# Editing a nanobody against an ExbD/TolR family protein

Target, an ExbD/TolR family protein from Burkholderiales (possibly one domain): PKANGAPTQTPKQPLRLGLDAEGTLYLGDERITAEELATRAAAAAKTDPTTEVQLRADVKVPYGRVAELIGQLQAAGLSRIGFITSTAAPSR

Starting nanobody: EVQLVESGGGLVQPGGSLRLSCAASGVTFRNTIMGWFRQAPGKGREFVATHDIILGITRTNYADSVKGRFTISRDNAGNSVYLQMNSLRAEDTAVYYCLFLEINLGSPNGVKMYWGQGTQVTVSS

Predicted complex (target, then binder):
Amino acid sequence: PKANGAPTQTPKQPLRLGLDAEGTLYLGDERITAEELATRAAAAAKTDPTTEVQLRADVKVPYGRVAELIGQLQAAGLSRIGFITSTAAPSR
Amino acid sequence: EVQLVESGGGLVQPGGSLRLSCAASGVTFRNTIMGWFRQAPGKGREFVATHDIILGITRTNYADSVKGRFTISRDNAGNSVYLQMNSLRAEDTAVYYCLFLEINLGSPNGVKMYWGQGTQVTVSS
């Protein structure tokens, strides 16, 4: 049987969101849709509303898209948002 | 705290032009996204255009419905943004809101979002 009641000592991790130059959205290394993000953000806020979001956007991304995304995250209940951008071209 | 002052709205005939201005004060971070959203009667707030300065790199972005007709620009000091609206159509009628995102890159809670009070644009056929 599974040890369902035993806590696992796992450090809390921020939600690592990525938005590449093509506008493709990632959670960690996983490609996701905007619908999946809404579901995941709402679930994270329900579990822990202090969950940090680290939004990493390629410097070439349309930043109107970033503004929309930040608004969606805040509407889902995630208010601890950091923004990270990179000028380096990743291998992707 | 950032304060936004919008101006330049008004009544114009179809095919006409208007220039909107938005001046920001109280800006403390160099990384910013400024732009315009609009809200037509009975509709939600819609993205129009942004002008971004992130890590010294400038970008502009436009909604498909305004590409080729609207131009966003920003003064060299970076605290005022302008929207030149040409070839205006009845469907451009809306309250236009200035948006300002102030960003402290890499910091938790480093994103602050501000909205202006809105300026009315009416395109009357």
């Amino acid at each position: 049987p599974k040890a369902n009641g035993a806590p696992t000592q796992t450090p809390k991790q921020p939600l690592r969101l990525g938005l590449d130059a093509e506008g493709t959205l990632y959670l960690g290394d996983e490609r996701i849709t905007a619908e999946e993000l809404a579901t995941r953000a709402a679930a994270a806020a329900k579990t822990d509303p202090t969950t940090e979001v680290q939004l990493r956007a390629d410097v070439k991304v349309p930043y109107g898209r970033v503004a929309e995304l930040i608004g969606q995250l805040q509407a889902a209940g995630l208010s601890r948002i950091g923004f990270i951008t990179s000028t380096a071209a990743p291998s992707r | 705290e950032v304060q936004l002052v919008e101006s330049g709205g008004g009544l114009v005939q179809p095919g006409g032009s208007l220039r909107l201005s938005c001046a920001a004060s109280g800006v403390t971070f160099r990384n910013t996204i400024m732009g315009w959203f609009r809200q037509a009667p009975g509709k939600g707030r819609e993205f129009v255009a942004t002008h971004d300065i992130i890590l010294g790199i400038t970008r502009t972005n436009y909604a498909d419905s305004v590409k080729g007709r609207f131009t966003i620009s920003r003064d060299n000091a970076g605290n005022s943004v302008y929207l030149q609206m040409n070839s205006l159509r009845a469907e451009d009628t809306a309250v236009y809101y200035c948006l300002f995102l102030e960003i402290n890159l890499g910091s938790p809670n480093g994103v602050k979002m501000y909205w202006g009070q809105g300026t009315q644009v009416t395109v009357s056929s």

The site spans a target loop (Val59 to Pro62), a helix (Tyr63 to Gln74) and a strand (Arg80 to Thr85). All structures and binding effects here are computed, not measured. Numbering runs sequentially along each chain, without an antibody scheme. Each mutant is made from, and compared with, the parent sequence, meaning the best design so far.

## CDR3 and CDR2 across the site

Problem: What does Leu99→Val in CDR3 do?

Solution: Predicted affinity rises, and the edit is kept. Leucine only grazes target Ala67 and valine makes no steady target contact, so the contacts do not explain the gain.

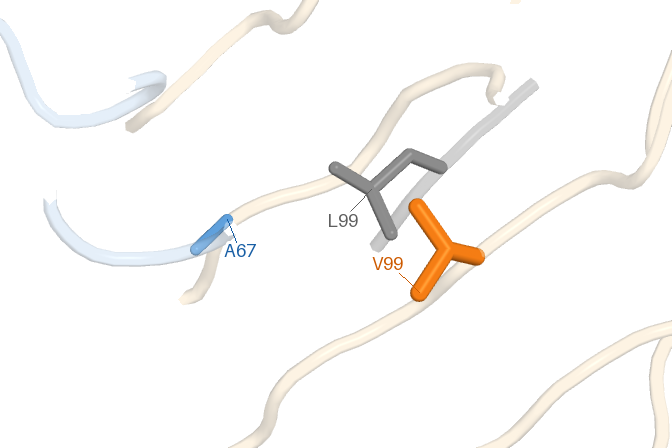
Leu99→Val beside target Ala67, with the old side chain gray, the new one orange and the target blue. Throughout, dashed lines are the polar contacts of just the one model drawn; some don't hold up in repeat predictions, and the text doesn't count them.

Problem: How does Arg59→Met in CDR2 fare?

Solution: It is expected to reduce affinity. Arginine hydrogen-bonds to the backbone of target Val59 and Val61, whereas the mutant cannot be placed reliably. Methionine is also long and flexible, which suggests that arginine's charged, hydrogen-donating tip matters.

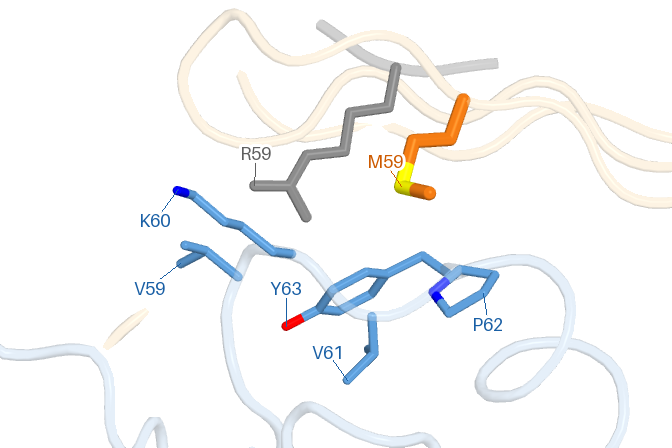
Arg59→Met with target Val59 through Tyr63.

Problem: What follows from Gly106→Trp in CDR3?

Solution: The mutant comes out behind in the prediction. Glycine makes a backbone hydrogen bond with target Phe83, while tryptophan finds no lasting contact. Its bulk may keep the two backbones apart.

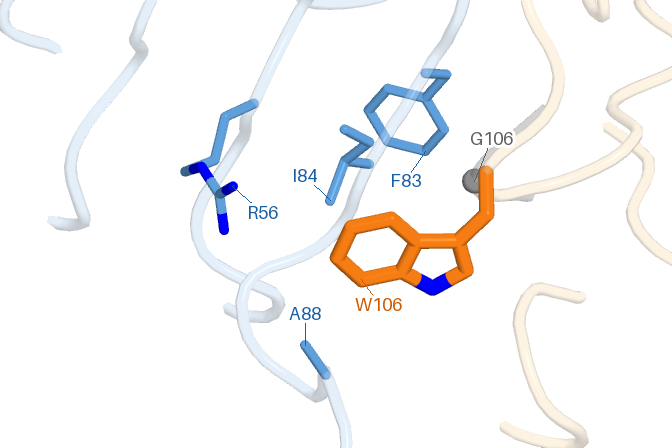
Gly106→Trp with target Arg56, Phe83, Ile84 and Ala88.

Problem: Does Leu101→Ile in CDR3 matter?

Solution: Predicted affinity is about level, so leucine stays. Both isomers rest against target Ala67 and Ile70. A backbone hydrogen bond forms between binder Pro108 and target Gly82 as the one between binder Gly106 and target Phe83 disappears, perhaps an even trade.

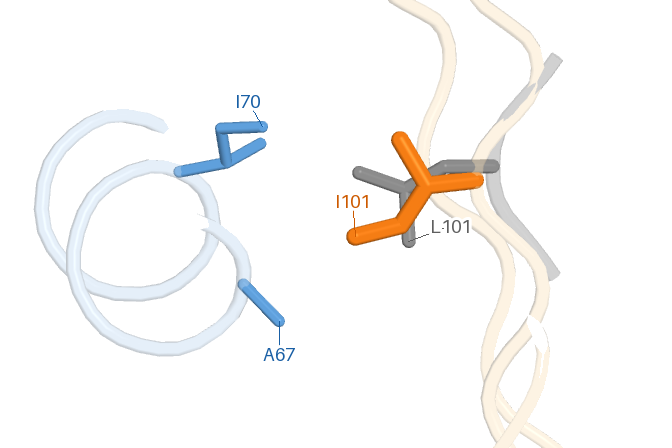
Leu101→Ile with target Ala67 and Ile70.

Problem: What about Arg59→Phe in CDR2?

Solution: Predicted affinity falls sharply, and the binding mode becomes uncertain. A rigid, nonpolar ring cannot donate arginine's hydrogen bonds to target Val59 and Val61, and may also fit poorly beside that loop.

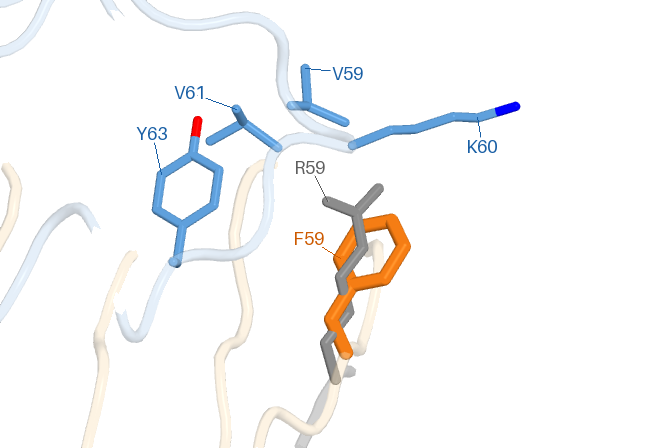
Arg59→Phe with target Val59, Lys60, Val61 and Tyr63.

## Around target Tyr63 and the strand

Problem: What happens with Leu55→Pro in CDR2?

Solution: The edit is computed to be unfavorable. Leucine lies against target Thr85, but the mutant has no dependable placement. Proline restricts the backbone and removes its amide hydrogen, which could distort CDR2.

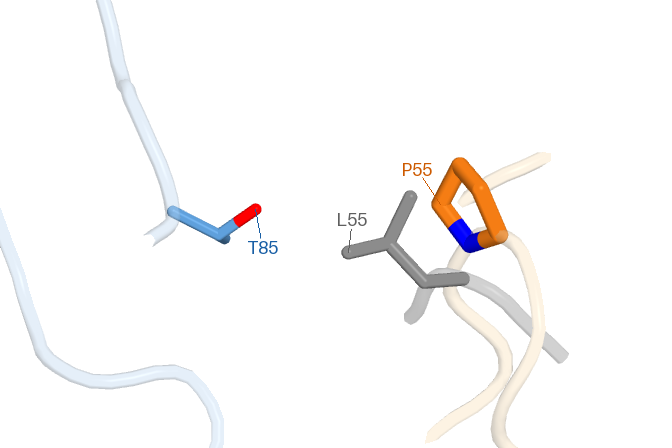
Leu55→Pro with target Thr85.

Problem: How does the design respond to Ile33→Trp in CDR1?

Solution: It comes out far behind in the prediction. Isoleucine packs against target Tyr63; with tryptophan, the complex cannot be modelled with confidence. The double ring is probably too large for this space.

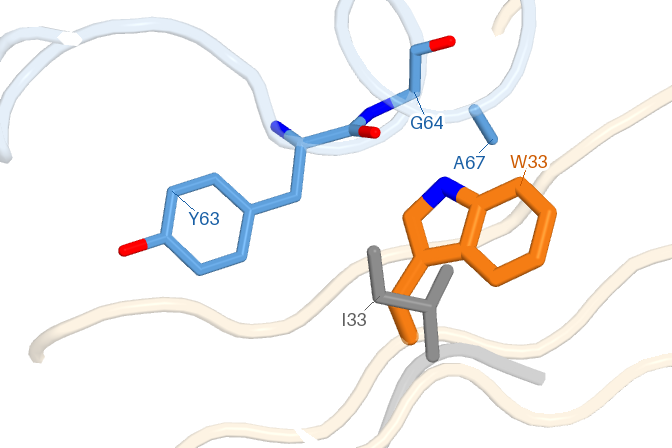
Ile33→Trp with target Tyr63, Gly64 and Ala67.

Problem: What is the effect of Asn109→Phe in CDR3?

Solution: Predicted affinity falls. Either side chain touches target Arg80, but binder Gly106 loses its bond to target Phe83, and binder Met113 leaves target Gln74. The ring may shift the rest of CDR3.

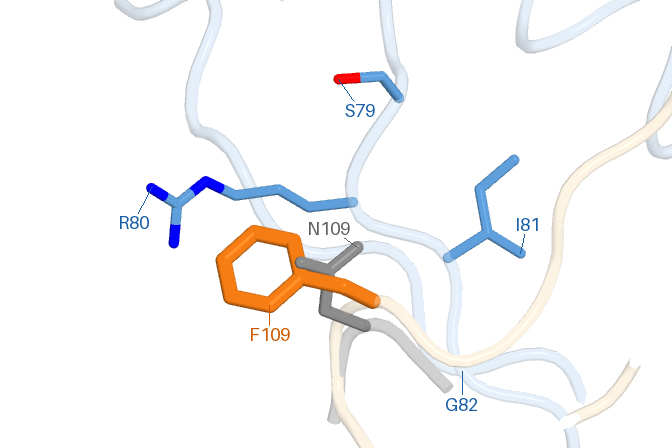
Asn109→Phe with target Ser79 through Gly82.

Problem: Where does Ile54→Trp in CDR2 lead?

Solution: This edit is expected to reduce affinity. Isoleucine sits against target Tyr63, and the mutant's position on the target is unclear. As at binder position 33, crowding is a plausible cause.

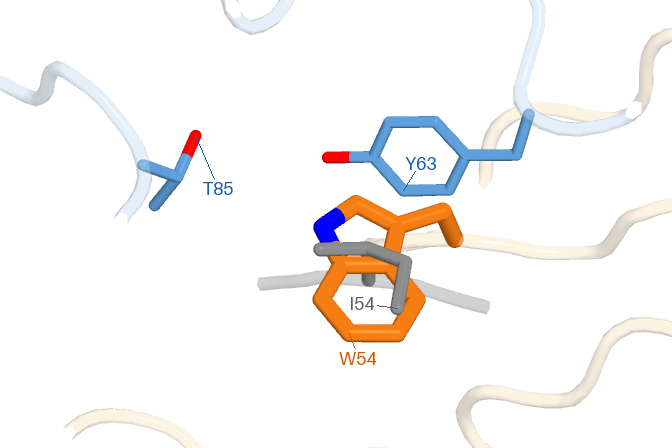
Ile54→Trp with target Tyr63 and Thr85.

Problem: What does the charge reversal Arg59→Asp do in CDR2?

Solution: It is computed to be unfavorable, and no reliable complex emerges. Aspartate is short and cannot donate arginine's hydrogen bonds to the target loop. Together with methionine and phenylalanine, it suggests a preference for arginine's combination of reach and positive tip.

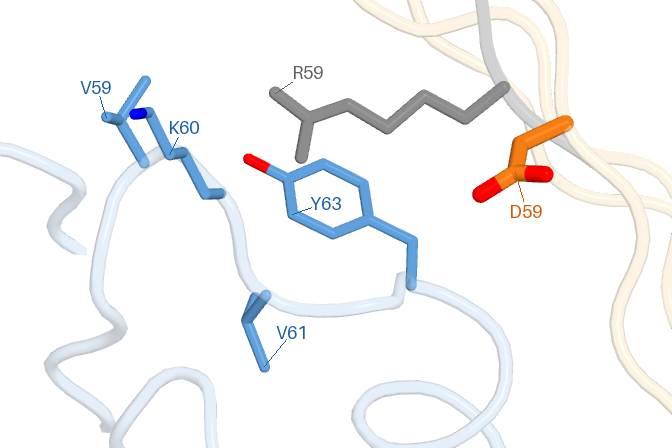
Arg59→Asp with target Val59, Lys60, Val61 and Tyr63.

Problem: How does Ser107→Gly in CDR3 compare?

Solution: The prediction puts it behind the parent sequence. Serine merely brushes target Gly82 and Phe83, and glycine only the latter. However, binder Gly106 loses its backbone bond, while binder Val111 and Met113 lose packing against target Gly82 and Gln74, respectively. Added flexibility may unsettle the loop.

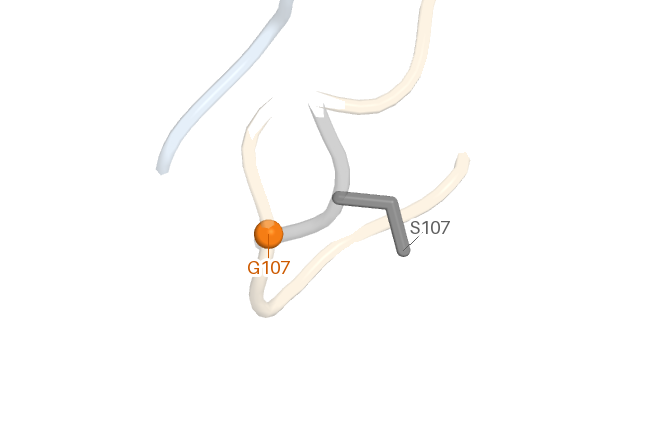
Ser107→Gly, with the old binder laid onto the new pose and no target residue near enough to draw.

## The target helix and the loops around it

Problem: What comes of Asp52→Ala in CDR2?

Solution: It is expected to enhance affinity and joins the parent sequence. Both residues contact target Tyr63, but now binder Arg59 also packs against that tyrosine and framework Asn61 hydrogen-bonds to its backbone. A small, uncharged side chain may let these neighbors settle closer.

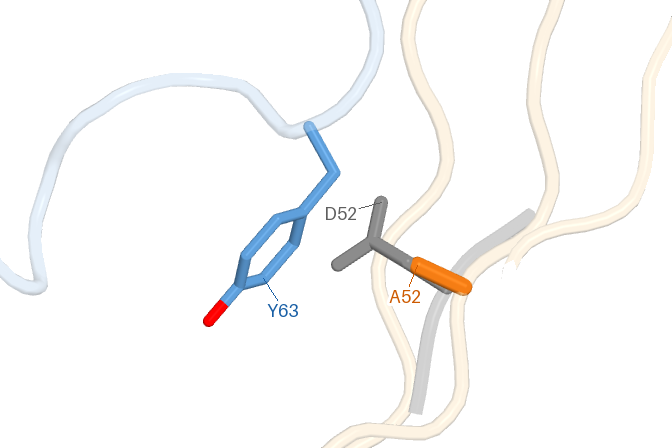
Asp52→Ala with target Tyr63.

Problem: How does Met113→Ser in CDR3 turn out?

Solution: Predicted affinity falls. Methionine covers target Ile70, Gly71 and Gln74, whereas serine offers a hydrogen bond to Gln74. That polar contact apparently cannot repay the lost hydrophobic packing.

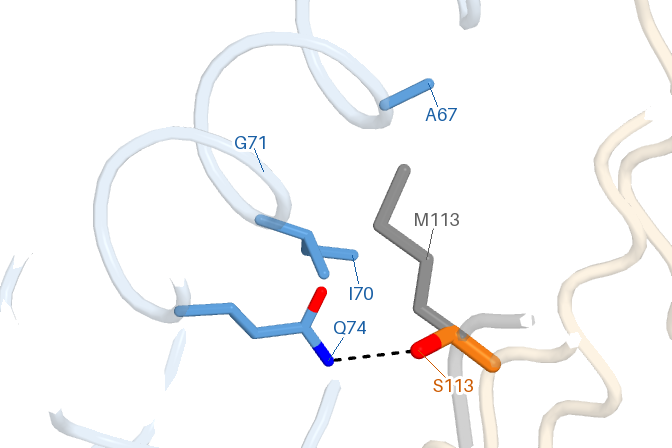
Met113→Ser with target Ala67, Ile70, Gly71 and Gln74.

Problem: Does Glu102→Asn in CDR3 make a difference?

Solution: The edit is computed to be favorable and is carried forward. Neither residue steadily touches the target, and binder Arg59 loses its hydrogen bond to target Val59. The contacts leave the gain unexplained, though that bond appears dispensable.

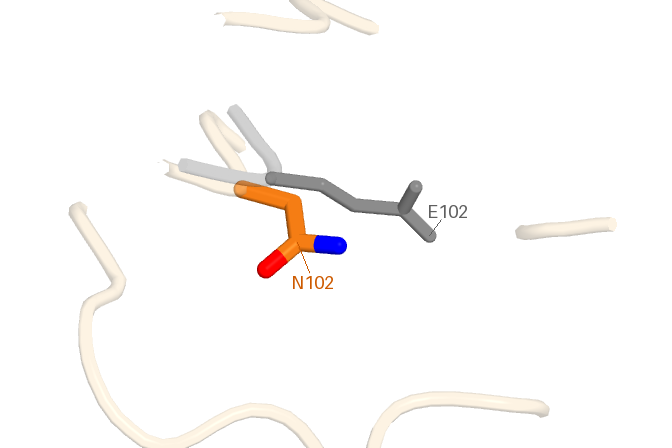
Glu102→Asn, with no target residue near enough to draw.

Problem: What does Ala52→Val do in CDR2?

Solution: Predicted affinity falls steeply. Valine still meets target Tyr63, but binder Arg59 no longer does. Since aspartate also trails alanine, small size seems to matter here, and valine's branch may push the arginine aside.

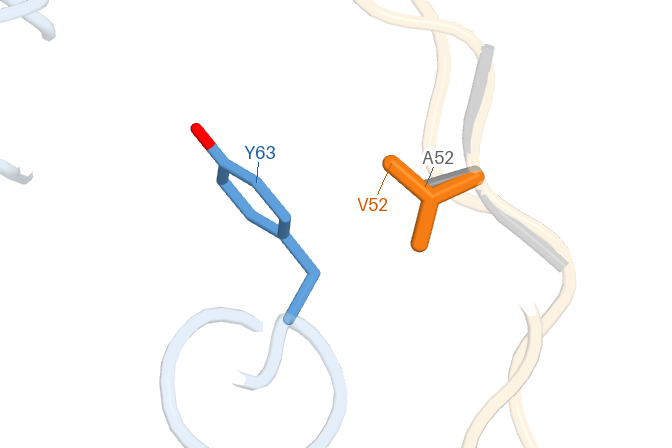
Ala52→Val with target Tyr63.

Problem: What about Thr32→Asn in CDR1?

Solution: This mutant comes out ahead in the prediction and becomes the parent sequence. Neither residue holds a target contact, but neighboring binder Ile33 now reaches target Val66, so the benefit may come from a shift in CDR1.

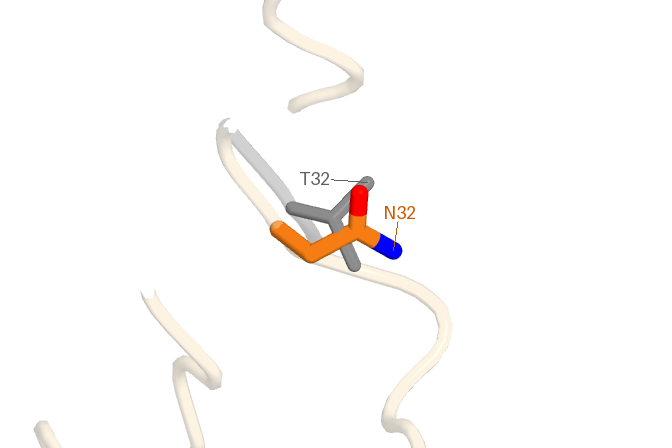
Thr32→Asn, with no target residue near enough to draw.

## CDR3 beside target Phe83

Problem: How does Leu105→Thr in CDR3 fare?

Solution: It is expected to reduce affinity greatly. Both residues touch target Phe83, so contacts alone do not account for the drop. Shorter, polar threonine probably covers the aromatic ring less well.

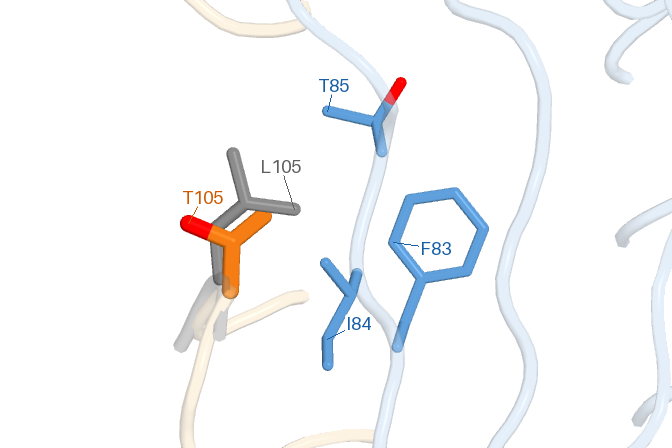
Leu105→Thr with target Phe83, Ile84 and Thr85.

Problem: What happens with Gly106→Asn in CDR3?

Solution: Predicted affinity is essentially unchanged, and glycine stays. Asparagine preserves the backbone bond with target Phe83 and adds a hydrogen bond to the backbone of target Thr85. The position therefore seems to accept a modest side chain, though not one as bulky as tryptophan.

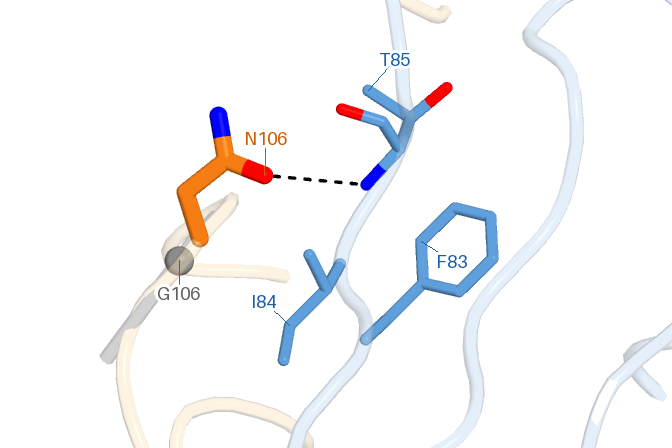
Gly106→Asn with target Phe83, Ile84 and Thr85.

## The whole interface

The best design carries Thr32→Asn, Asp52→Ala, Leu99→Val and Glu102→Asn. It comes out far ahead of the start in the prediction, with a confidently modelled interface.

Final nanobody: EVQLVESGGGLVQPGGSLRLSCAASGVTFRNNIMGWFRQAPGKGREFVATHAIILGITRTNYADSVKGRFTISRDNAGNSVYLQMNSLRAEDTAVYYCVFLNINLGSPNGVKMYWGQGTQVTVSS

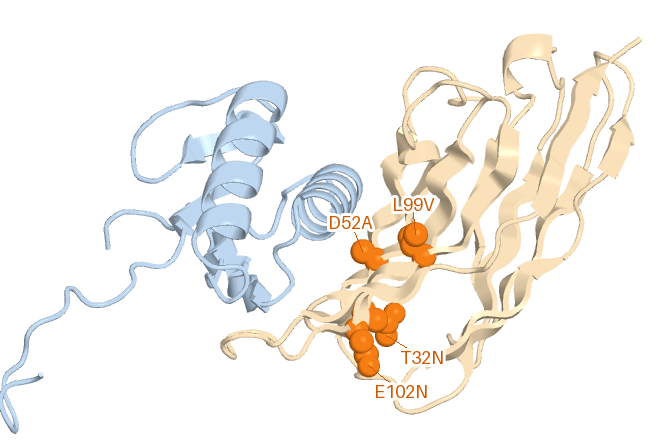
The final complex, with the target pale blue, the binder pale orange and side chains that differ from the start as orange spheres.

Around target Tyr63, the predictions favor isoleucine at binder positions 33 and 54, a small alanine at 52 and arginine at 59. Along the helix they favor leucine or isoleucine at binder position 101 and the long, nonpolar Met113. Framework Phe37, Phe47, Thr50 and Asn61 also contact this region but are untested.

At the target strand, the predictions favor binder Leu105 against target Phe83, with backbone pairing through binder Gly106, Gly110 and Val111; asparagine serves about equally at 106. Away from steady target contact, they prefer binder Asn32, Val99 and Asn102.

In the binder, they disfavor large aromatics at 33, 54, 59, 106 and 109, methionine or aspartate at 59, valine or aspartate at 52, proline at 55, glycine at 107, and short polar replacements at 105 and 113.